# A helical minibinder against UPF0102 protein A2887_03085

The binder covered a largely hydrophobic surface on UPF0102 protein A2887_03085, from Pseudomonadota. This surface comprised a helix face rich in leucine, isoleucine and phenylalanine, edged by lysines, and a neighbouring loop bearing an arginine and two phenylalanines.

Target sequence: MHYNLRYKFGILAEKIAIIFLTIKGYKILEWRYKTHGGEVDIIAQKSHEIIFIEVKARKTKLLIEEVLRPQQIKRIKRAAEIFIAKNPRFHDCLWRFDFIEVGRFFIPKHHKNFIS

Starting binder, 73 residues: SKEEQIEAAKRNVKLQLELFLEDYKNGLPSDGADKIVAELAGSSPEIREAAAEVIEEVLEEEEEEEEEEEEEQ

Backbone model:
Amino acid sequence: MHYNLRYKFGILAEKIAIIFLTIKGYKILEWRYKTHGGEVDIIAQKSHEIIFIEVKARKTKLLIEEVLRPQQIKRIKRAAEIFIAKNPRFHDCLWRFDFIEVGRFFIPKHHKNFIS
Amino acid sequence: SKEEQIEAAKRNVKLQLELFLEDYKNGLPSDGADKIVAELAGSSPEIREAAAEVIEEVLEEEEEEEEEEEEEQ
């Protein structure tokens, strides 16, 4: 097993997003949550909400509809359903879907309630 | 004092973030982000706000270095 792995910019962007979420008072529950039916980059909790967050690492600005394709939205929702089913303590929590953009300037832009 | 605790947190967050970014540039694994999260989780809003300022400062400096490298190509 080779342990000297190179980090992709996407991993850097996700870690930066996690730091900024922590600063805003979010509790990070999962990073890179993957299931048979879907995946989501970050799962966090703040108050009575469970937030499912996608991170996009871009050097150029993109329109939101260009970043969130219907298939990806479906997979994020599936991952959320599986997560809540496996964690009954969150059954009464509200769900929220957020998007975090990390561009060439590294400072995140947090778009709340991105999937309705 | 509270002021001393805030300054110590700022220095530690700065150090850990700089180390994390340096390891990233060298393709090395790093737990620097995890250490920052551990320090800030449960910290006071004052410490988190101060950390946010330091983090923005470090990231802006990183952006300037990236732009200079692109211009030299």

All structures and binding effects here were computed, not measured. Each step altered the parent sequence, meaning the best design up to that point. Residues belong to the binder unless identified as the target's.

## Binder helices 2 and 3 and the nearby loops

Step 1 made Ala33→Asp/Asp34→Glu/Val37→Ala in helix 2, a variant predicted to bind far worse and dropped. In the parent, Ala33 lay against target Lys15 and Ile19, Asp34 formed a salt bridge with that lysine, and Val37 met target Ile18 and Ile19. The variant could not be placed reliably. Adding charge and removing hydrophobic surface beside these isoleucines may both have hurt.

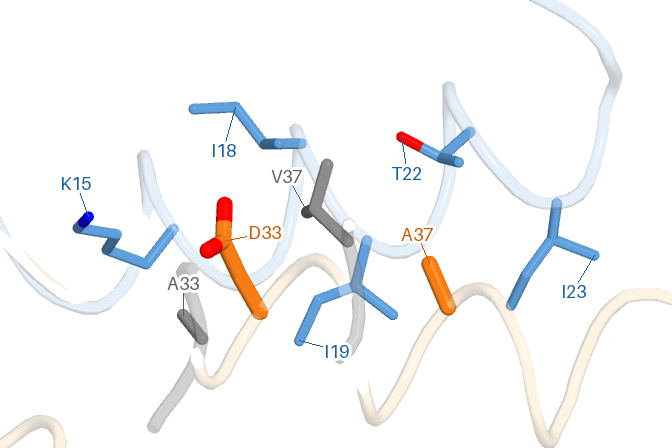
Ala33→Asp and Val37→Ala near target Lys15, Ile18 and Ile19, with old side chains gray, new ones orange and target residues blue. Here and below, any dashes link polar atoms that lie close in one sampled model; the text goes by what most predictions agree on, which may be fewer bonds.

Step 2 assessed Ala41→Met, whose computed binding was far weaker than the parent's. Ala41, in a loop, had only grazed target Thr22, and the variant had no dependable binding mode. So slight a contact did not explain the loss.

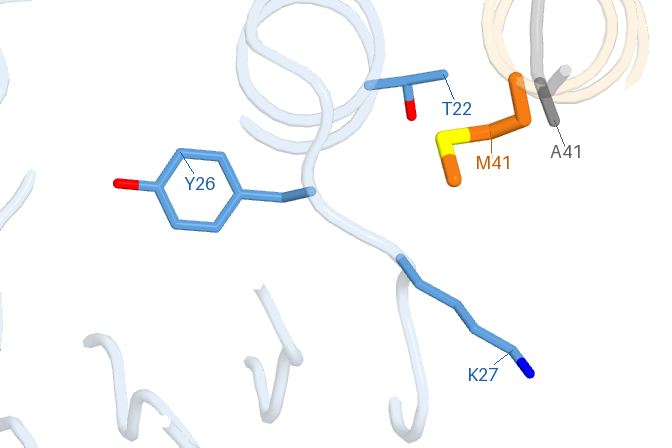
Ala41→Met laid onto the parent's pose, with target Thr22, Tyr26 and Lys27.

In step 3, the model suggested that Ser30→Tyr/Leu59→Met/Glu70→His left affinity far lower. On helix 3, Leu59 had rested against target Ile16, Phe20 and Phe106, and Glu70 had paired with target Arg104, while Ser30, in a loop, had no steady partner. The new arrangement was uncertain. Losing the charge pair or reshaping the hydrophobic contact could have contributed.

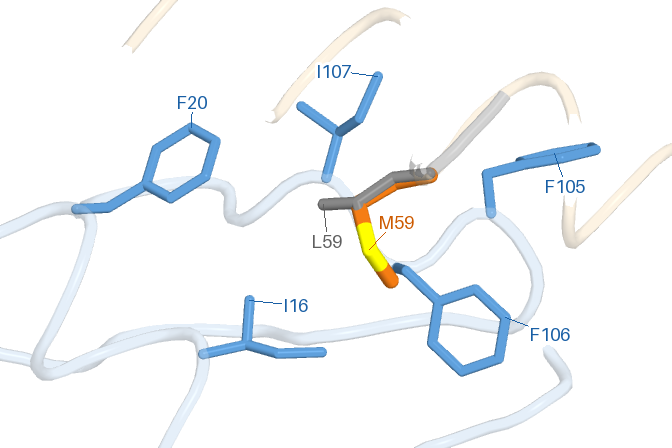
Leu59→Met among target Ile16, Phe20, Phe105, Phe106 and Ile107.

With Asp34→Pro in step 4, the modelled complex seemed much more loosely bound, and its geometry was unresolved. Proline removed the charge that had paired with target Lys15 and, lacking a backbone amide hydrogen, may also have disturbed helix 2.

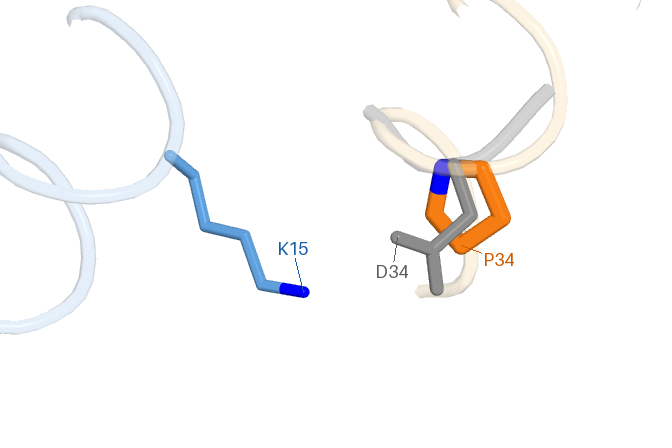
Asp34→Pro laid onto the parent's pose, beside target Lys15.

The Arg48→Ile variant of step 5 was predicted to bind far worse and was dropped. Arg48, on helix 3, had leaned on target Ile23 and hydrogen-bonded to its backbone. No trustworthy placement emerged, plausibly because an isoleucine side chain has neither arginine's reach nor a hydrogen-bond donor.

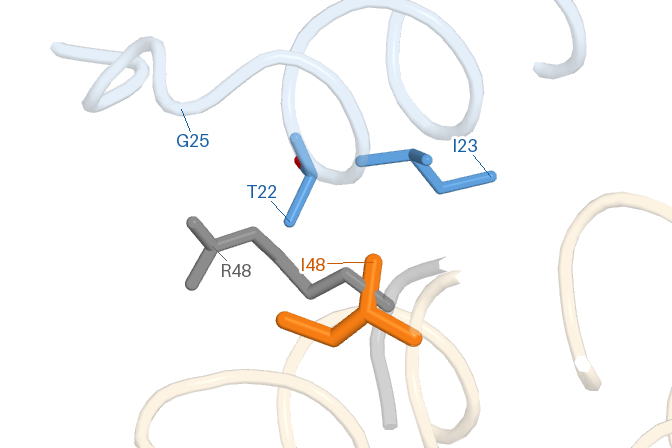
Arg48→Ile with target Thr22, Ile23 and Gly25.

Step 6 examined Ile36→Met, and predicted binding was weaker than the parent's. Ile36, on helix 2, had sat against target Ile19, whereas the methionine's contacts could not be established. A compact, branched side chain may have fitted there better than a flexible one.

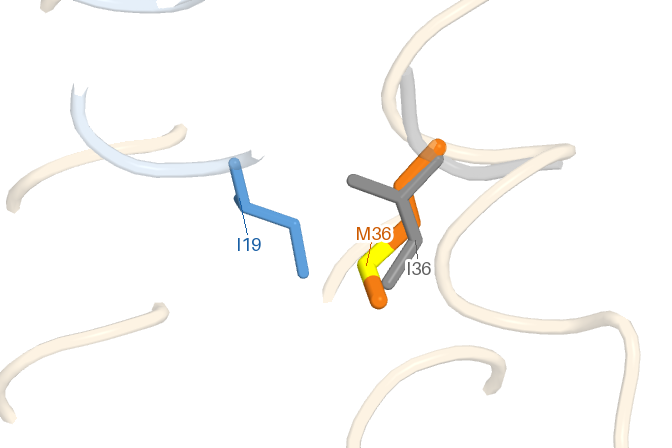
Ile36→Met beside target Ile19.

For step 7, the model suggested that Leu59→Phe/Glu60→Asp left affinity far lower, with no clear docking arrangement. Leu59 had bridged the target's helix and loop, while Glu60 merely brushed target Ile107. A ring may have crowded the leucine's site, though the two substitutions were not separated.

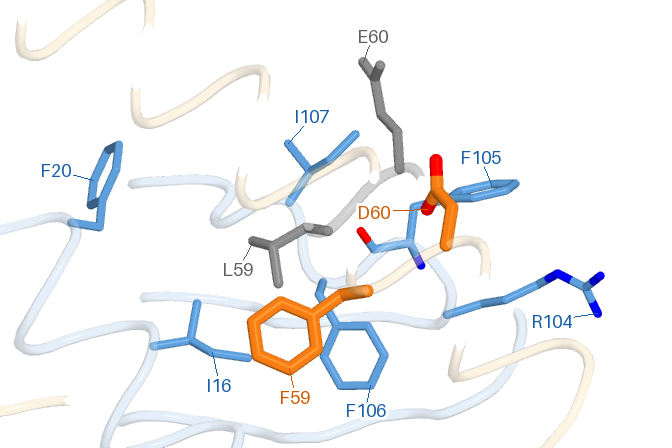
Leu59→Phe/Glu60→Asp with target Ile16, Phe20, Phe106 and Ile107.

With Ala33→Trp in step 8, the computed complex seemed far looser and lacked a settled orientation. The alanine's methyl group had fitted against target Lys15 and Ile19, where there was probably too little room for an indole.

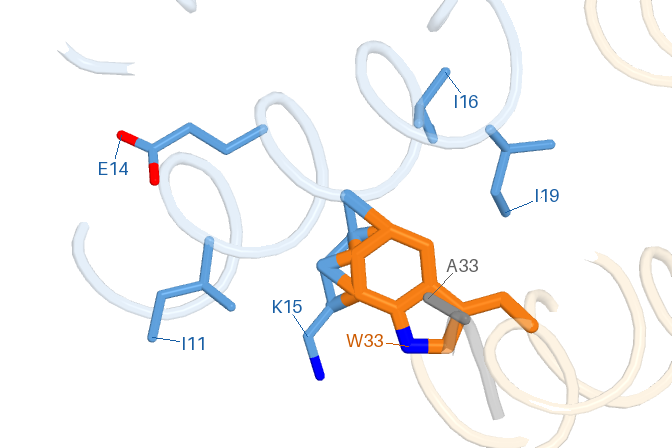
Ala33→Trp with target Ile11, Glu14, Lys15, Ile16 and Ile19.

Step 9's Arg48→Pro variant was expected to bind far worse and was discarded. It could not be positioned with confidence. Like isoleucine, proline could not supply the hydrogen bond to target Ile23, suggesting a shared cause, and it may also have strained helix 3.

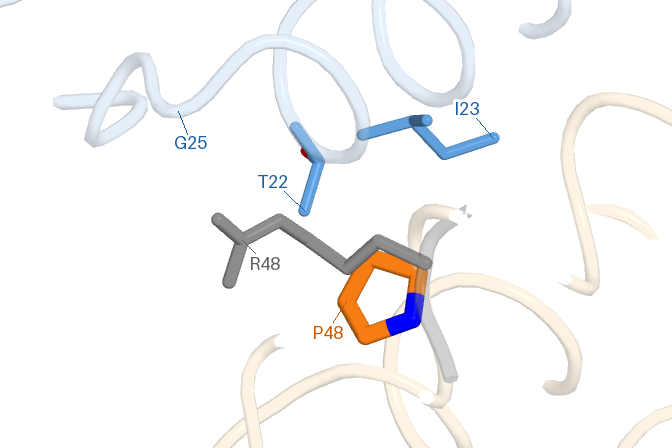
Arg48→Pro near target Thr22, Ile23 and Gly25.

Step 10 assessed Ser30→Val, whose predicted binding was far weaker than the parent's. The serine had no persistent target contact and the variant had no reliable placement, so contacts offered no explanation. The starting design remained the parent sequence.

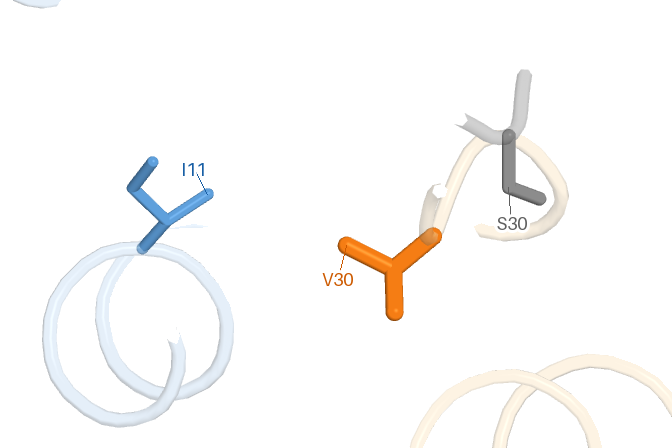
Ser30→Val with target Ile11.

## Binder helix 3 along the target's helix and loop

In step 11, the model suggested that Ile55→Phe left affinity far higher, and the variant became the parent sequence. Isoleucine had contacted only target Phe20, but phenylalanine reached target Ile16, Ile19, Phe20, Ile23 and Pro108. The broad ring probably filled hydrophobic space between the target's helix and loop. Elsewhere, binder Phe20 gained contact with target Ile16 and Arg48 with target Gly25, while Val37 drew away from target Ile19 and Ala52 from target Ile23.

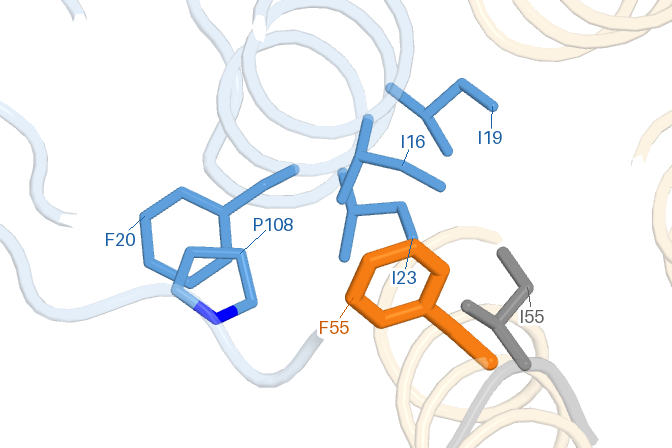
Ile55→Phe among target Ile16, Ile19, Phe20, Ile23 and Pro108.

With Gln16→Asn/Glu63→Ala/Glu66→Gln in step 12, the modelled complex seemed more tightly bound, and all three were carried forward. Position 16, on helix 1, had no steady contact before or after. Ala63 kept the glutamate's contact with target Phe105. Glu66 had only skimmed target Arg104 and Phe106, whereas Gln66 settled against target Phe105. Leu21 also reached target Phe106. Removing two charges beside an aromatic loop may have helped, but no substitution was isolated.

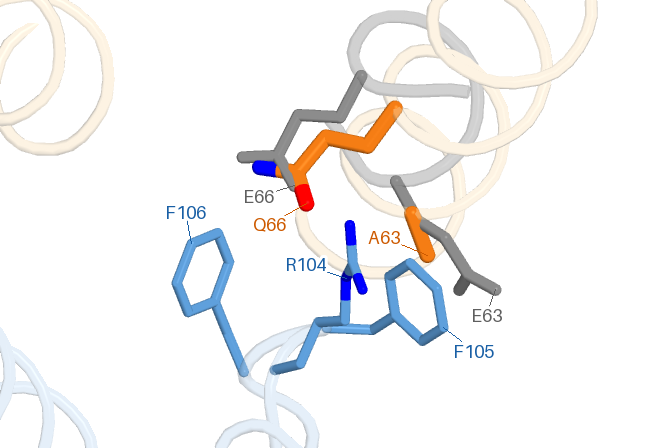
Glu63→Ala and Glu66→Gln with target Arg104, Phe105 and Phe106.

The Ala52→Met variant of step 13 brought no clear predicted gain or loss and was not kept. Alanine had scarcely reached target Ile23, while methionine lay against both target Phe20 and Ile23. Tyr24 picked up target Leu5 and Ala51 met target Ile23, but Leu21 lost target Phe106. Extra hydrophobic contact was apparently not enough by itself.

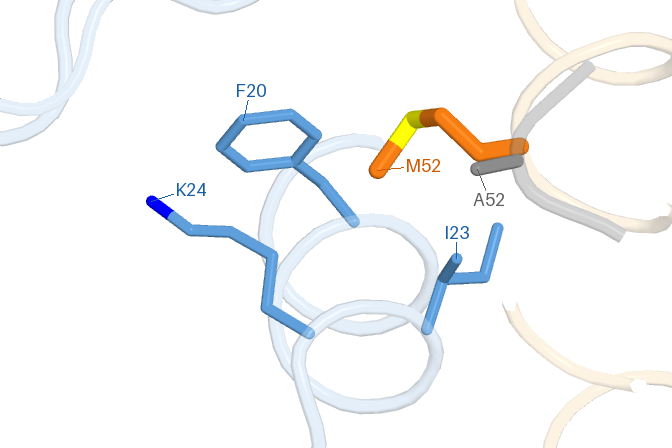
Ala52→Met with target Phe20, Ile23 and Lys24.

## Binder helices 1 and 3 and the interface rim

Step 14 examined Phe20→Leu/Glu72→Gln, whose computed binding was stronger, making it the parent sequence. On helix 1, binder Phe20 had contacted target Tyr7, Leu12, Lys15 and Ile16, of which leucine kept Leu12 and Lys15. Position 72 had no steady partner in either form. Leu21 now met target Leu12, and Ser30 formed a backbone hydrogen bond with target Lys15. Asp34 lost its salt bridge to that lysine, and Leu40 left target Ile23. The smaller side chain may have let its neighbours settle differently, although Gln72 could also have contributed.

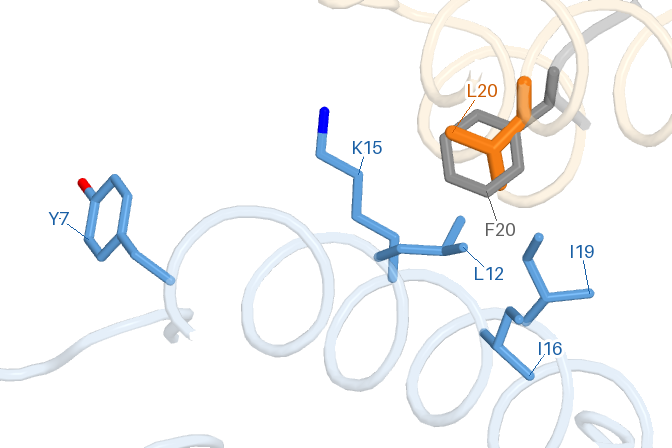
Binder Phe20→Leu with target Tyr7, Leu12, Lys15, Ile16 and Ile19.

In step 15, the model suggested that Ala51→Trp/Glu56→Met/Glu70→Asp, all on helix 3, left affinity far lower. Ala51 had rested on target Ile23, which tryptophan only grazed. Position 56 still brushed target Ile107, and Asp70 preserved the salt bridge with target Arg104. Leu40 regained target Ile23, but Arg48 lost its hydrogen bond to that residue, and Leu20 lost target Lys15. The bulky indole may have shifted this end of the helix.

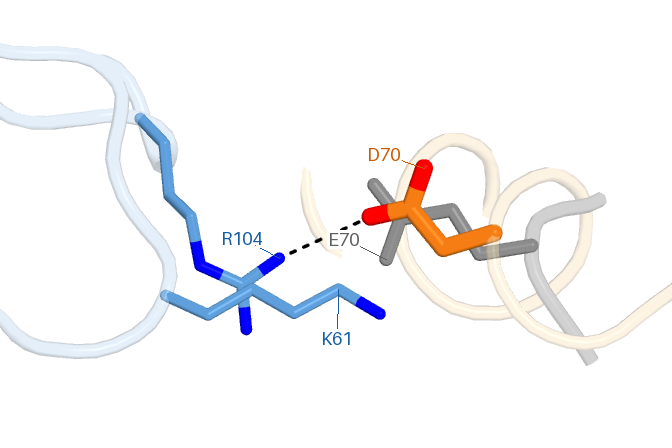
Glu70→Asp with target Lys61 and Arg104.

With Leu20→Arg/Leu59→Gln/Glu60→Asn in step 16, the predicted complex seemed far more loosely bound and had no well-defined arrangement. Leu20 had covered target Leu12 and Lys15. Leu59 had met target Ile16, Phe106 and Ile107, the last also lightly touched by Glu60. Placing a positive charge beside a lysine and a polar amide in a hydrophobic cluster were both plausible causes.

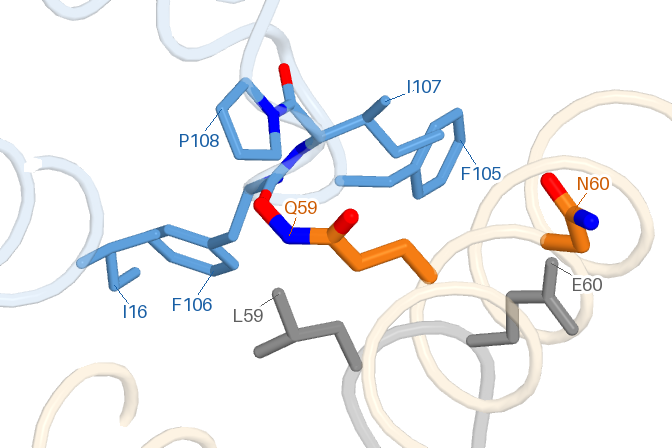
Leu59→Gln and Glu60→Asn with target Ile16, Phe106 and Ile107.

Step 17's Ala51→Tyr variant was predicted to bind far worse and was dropped. Tyrosine retained the alanine's contact with target Ile23, and Leu40 returned to that residue. Arg48, however, lost both its hydrogen bond and its contact with target Gly25. The same bond had vanished in the Trp51 variant, suggesting that large rings at position 51 displaced the arginine one turn away.

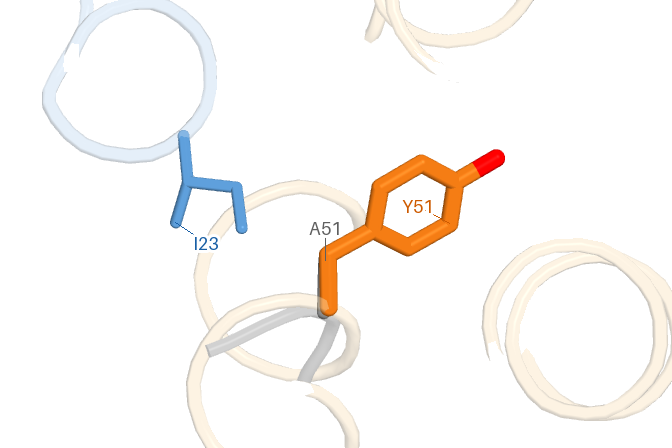
Ala51→Tyr beside target Ile23.

Step 18 assessed Gly42→Asn/Pro45→Glu, whose computed binding was about on par with the parent's, so the parent was retained. Neither position, one in a loop and the other early in helix 3, engaged the target steadily before or after. Leu40 regained target Ile23 without evident benefit.

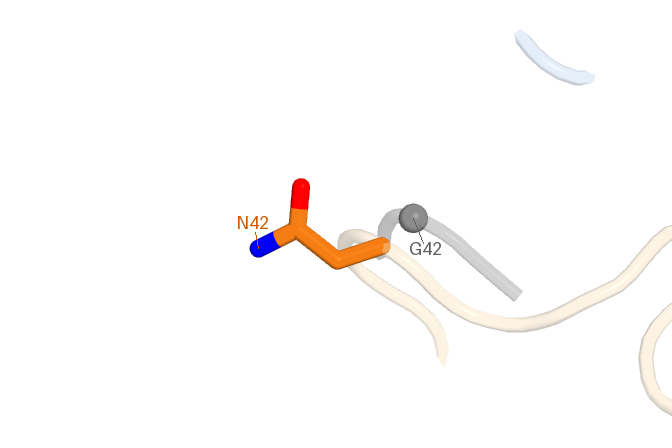
Gly42→Asn, with no target residue close enough to be drawn.

## The interface as a whole

The best design came from step 14 and was predicted to bind far better than the start. It carried Gln16→Asn/Phe20→Leu/Ile55→Phe/Glu63→Ala/Glu66→Gln/Glu72→Gln, and its interface was modelled with confidence.

Final sequence: SKEEQIEAAKRNVKLNLELLLEDYKNGLPSDGADKIVAELAGSSPEIREAAAEVFEEVLEEEAEEQEEEEEQQ

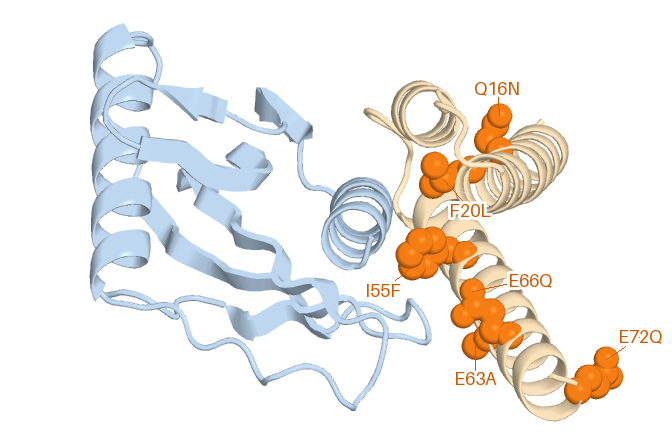
The final complex, with the target pale blue, the binder pale orange and side chains that differ from the start as orange spheres.

The predictions favoured a hydrophobic centre, with phenylalanine at position 55 spanning the target's helix and Pro108, and leucine at 59 against target Ile16, Phe106 and Ile107. They also favoured arginine at 48, hydrogen-bonded to the backbone of target Ile23, small alanines at 33 and 51, and a branched isoleucine at 36. Leu20, Leu21 and Tyr24 supplied hydrophobic cover for target Leu12. At the target's loop, uncharged Ala63 and Gln66 finally lay against target Phe105 and Phe106, and an acid at 70 paired with target Arg104. Support for the choices at 20, 59, 63, 66 and 70 came only from combined substitutions.

The predictions disfavoured large rings at 33 and 51, proline at 34, replacement of Arg48, methionine at 36 or 41, and valine at 30. Every variant that replaced Leu59 was also predicted to bind far worse, making that leucine a sensible one to keep.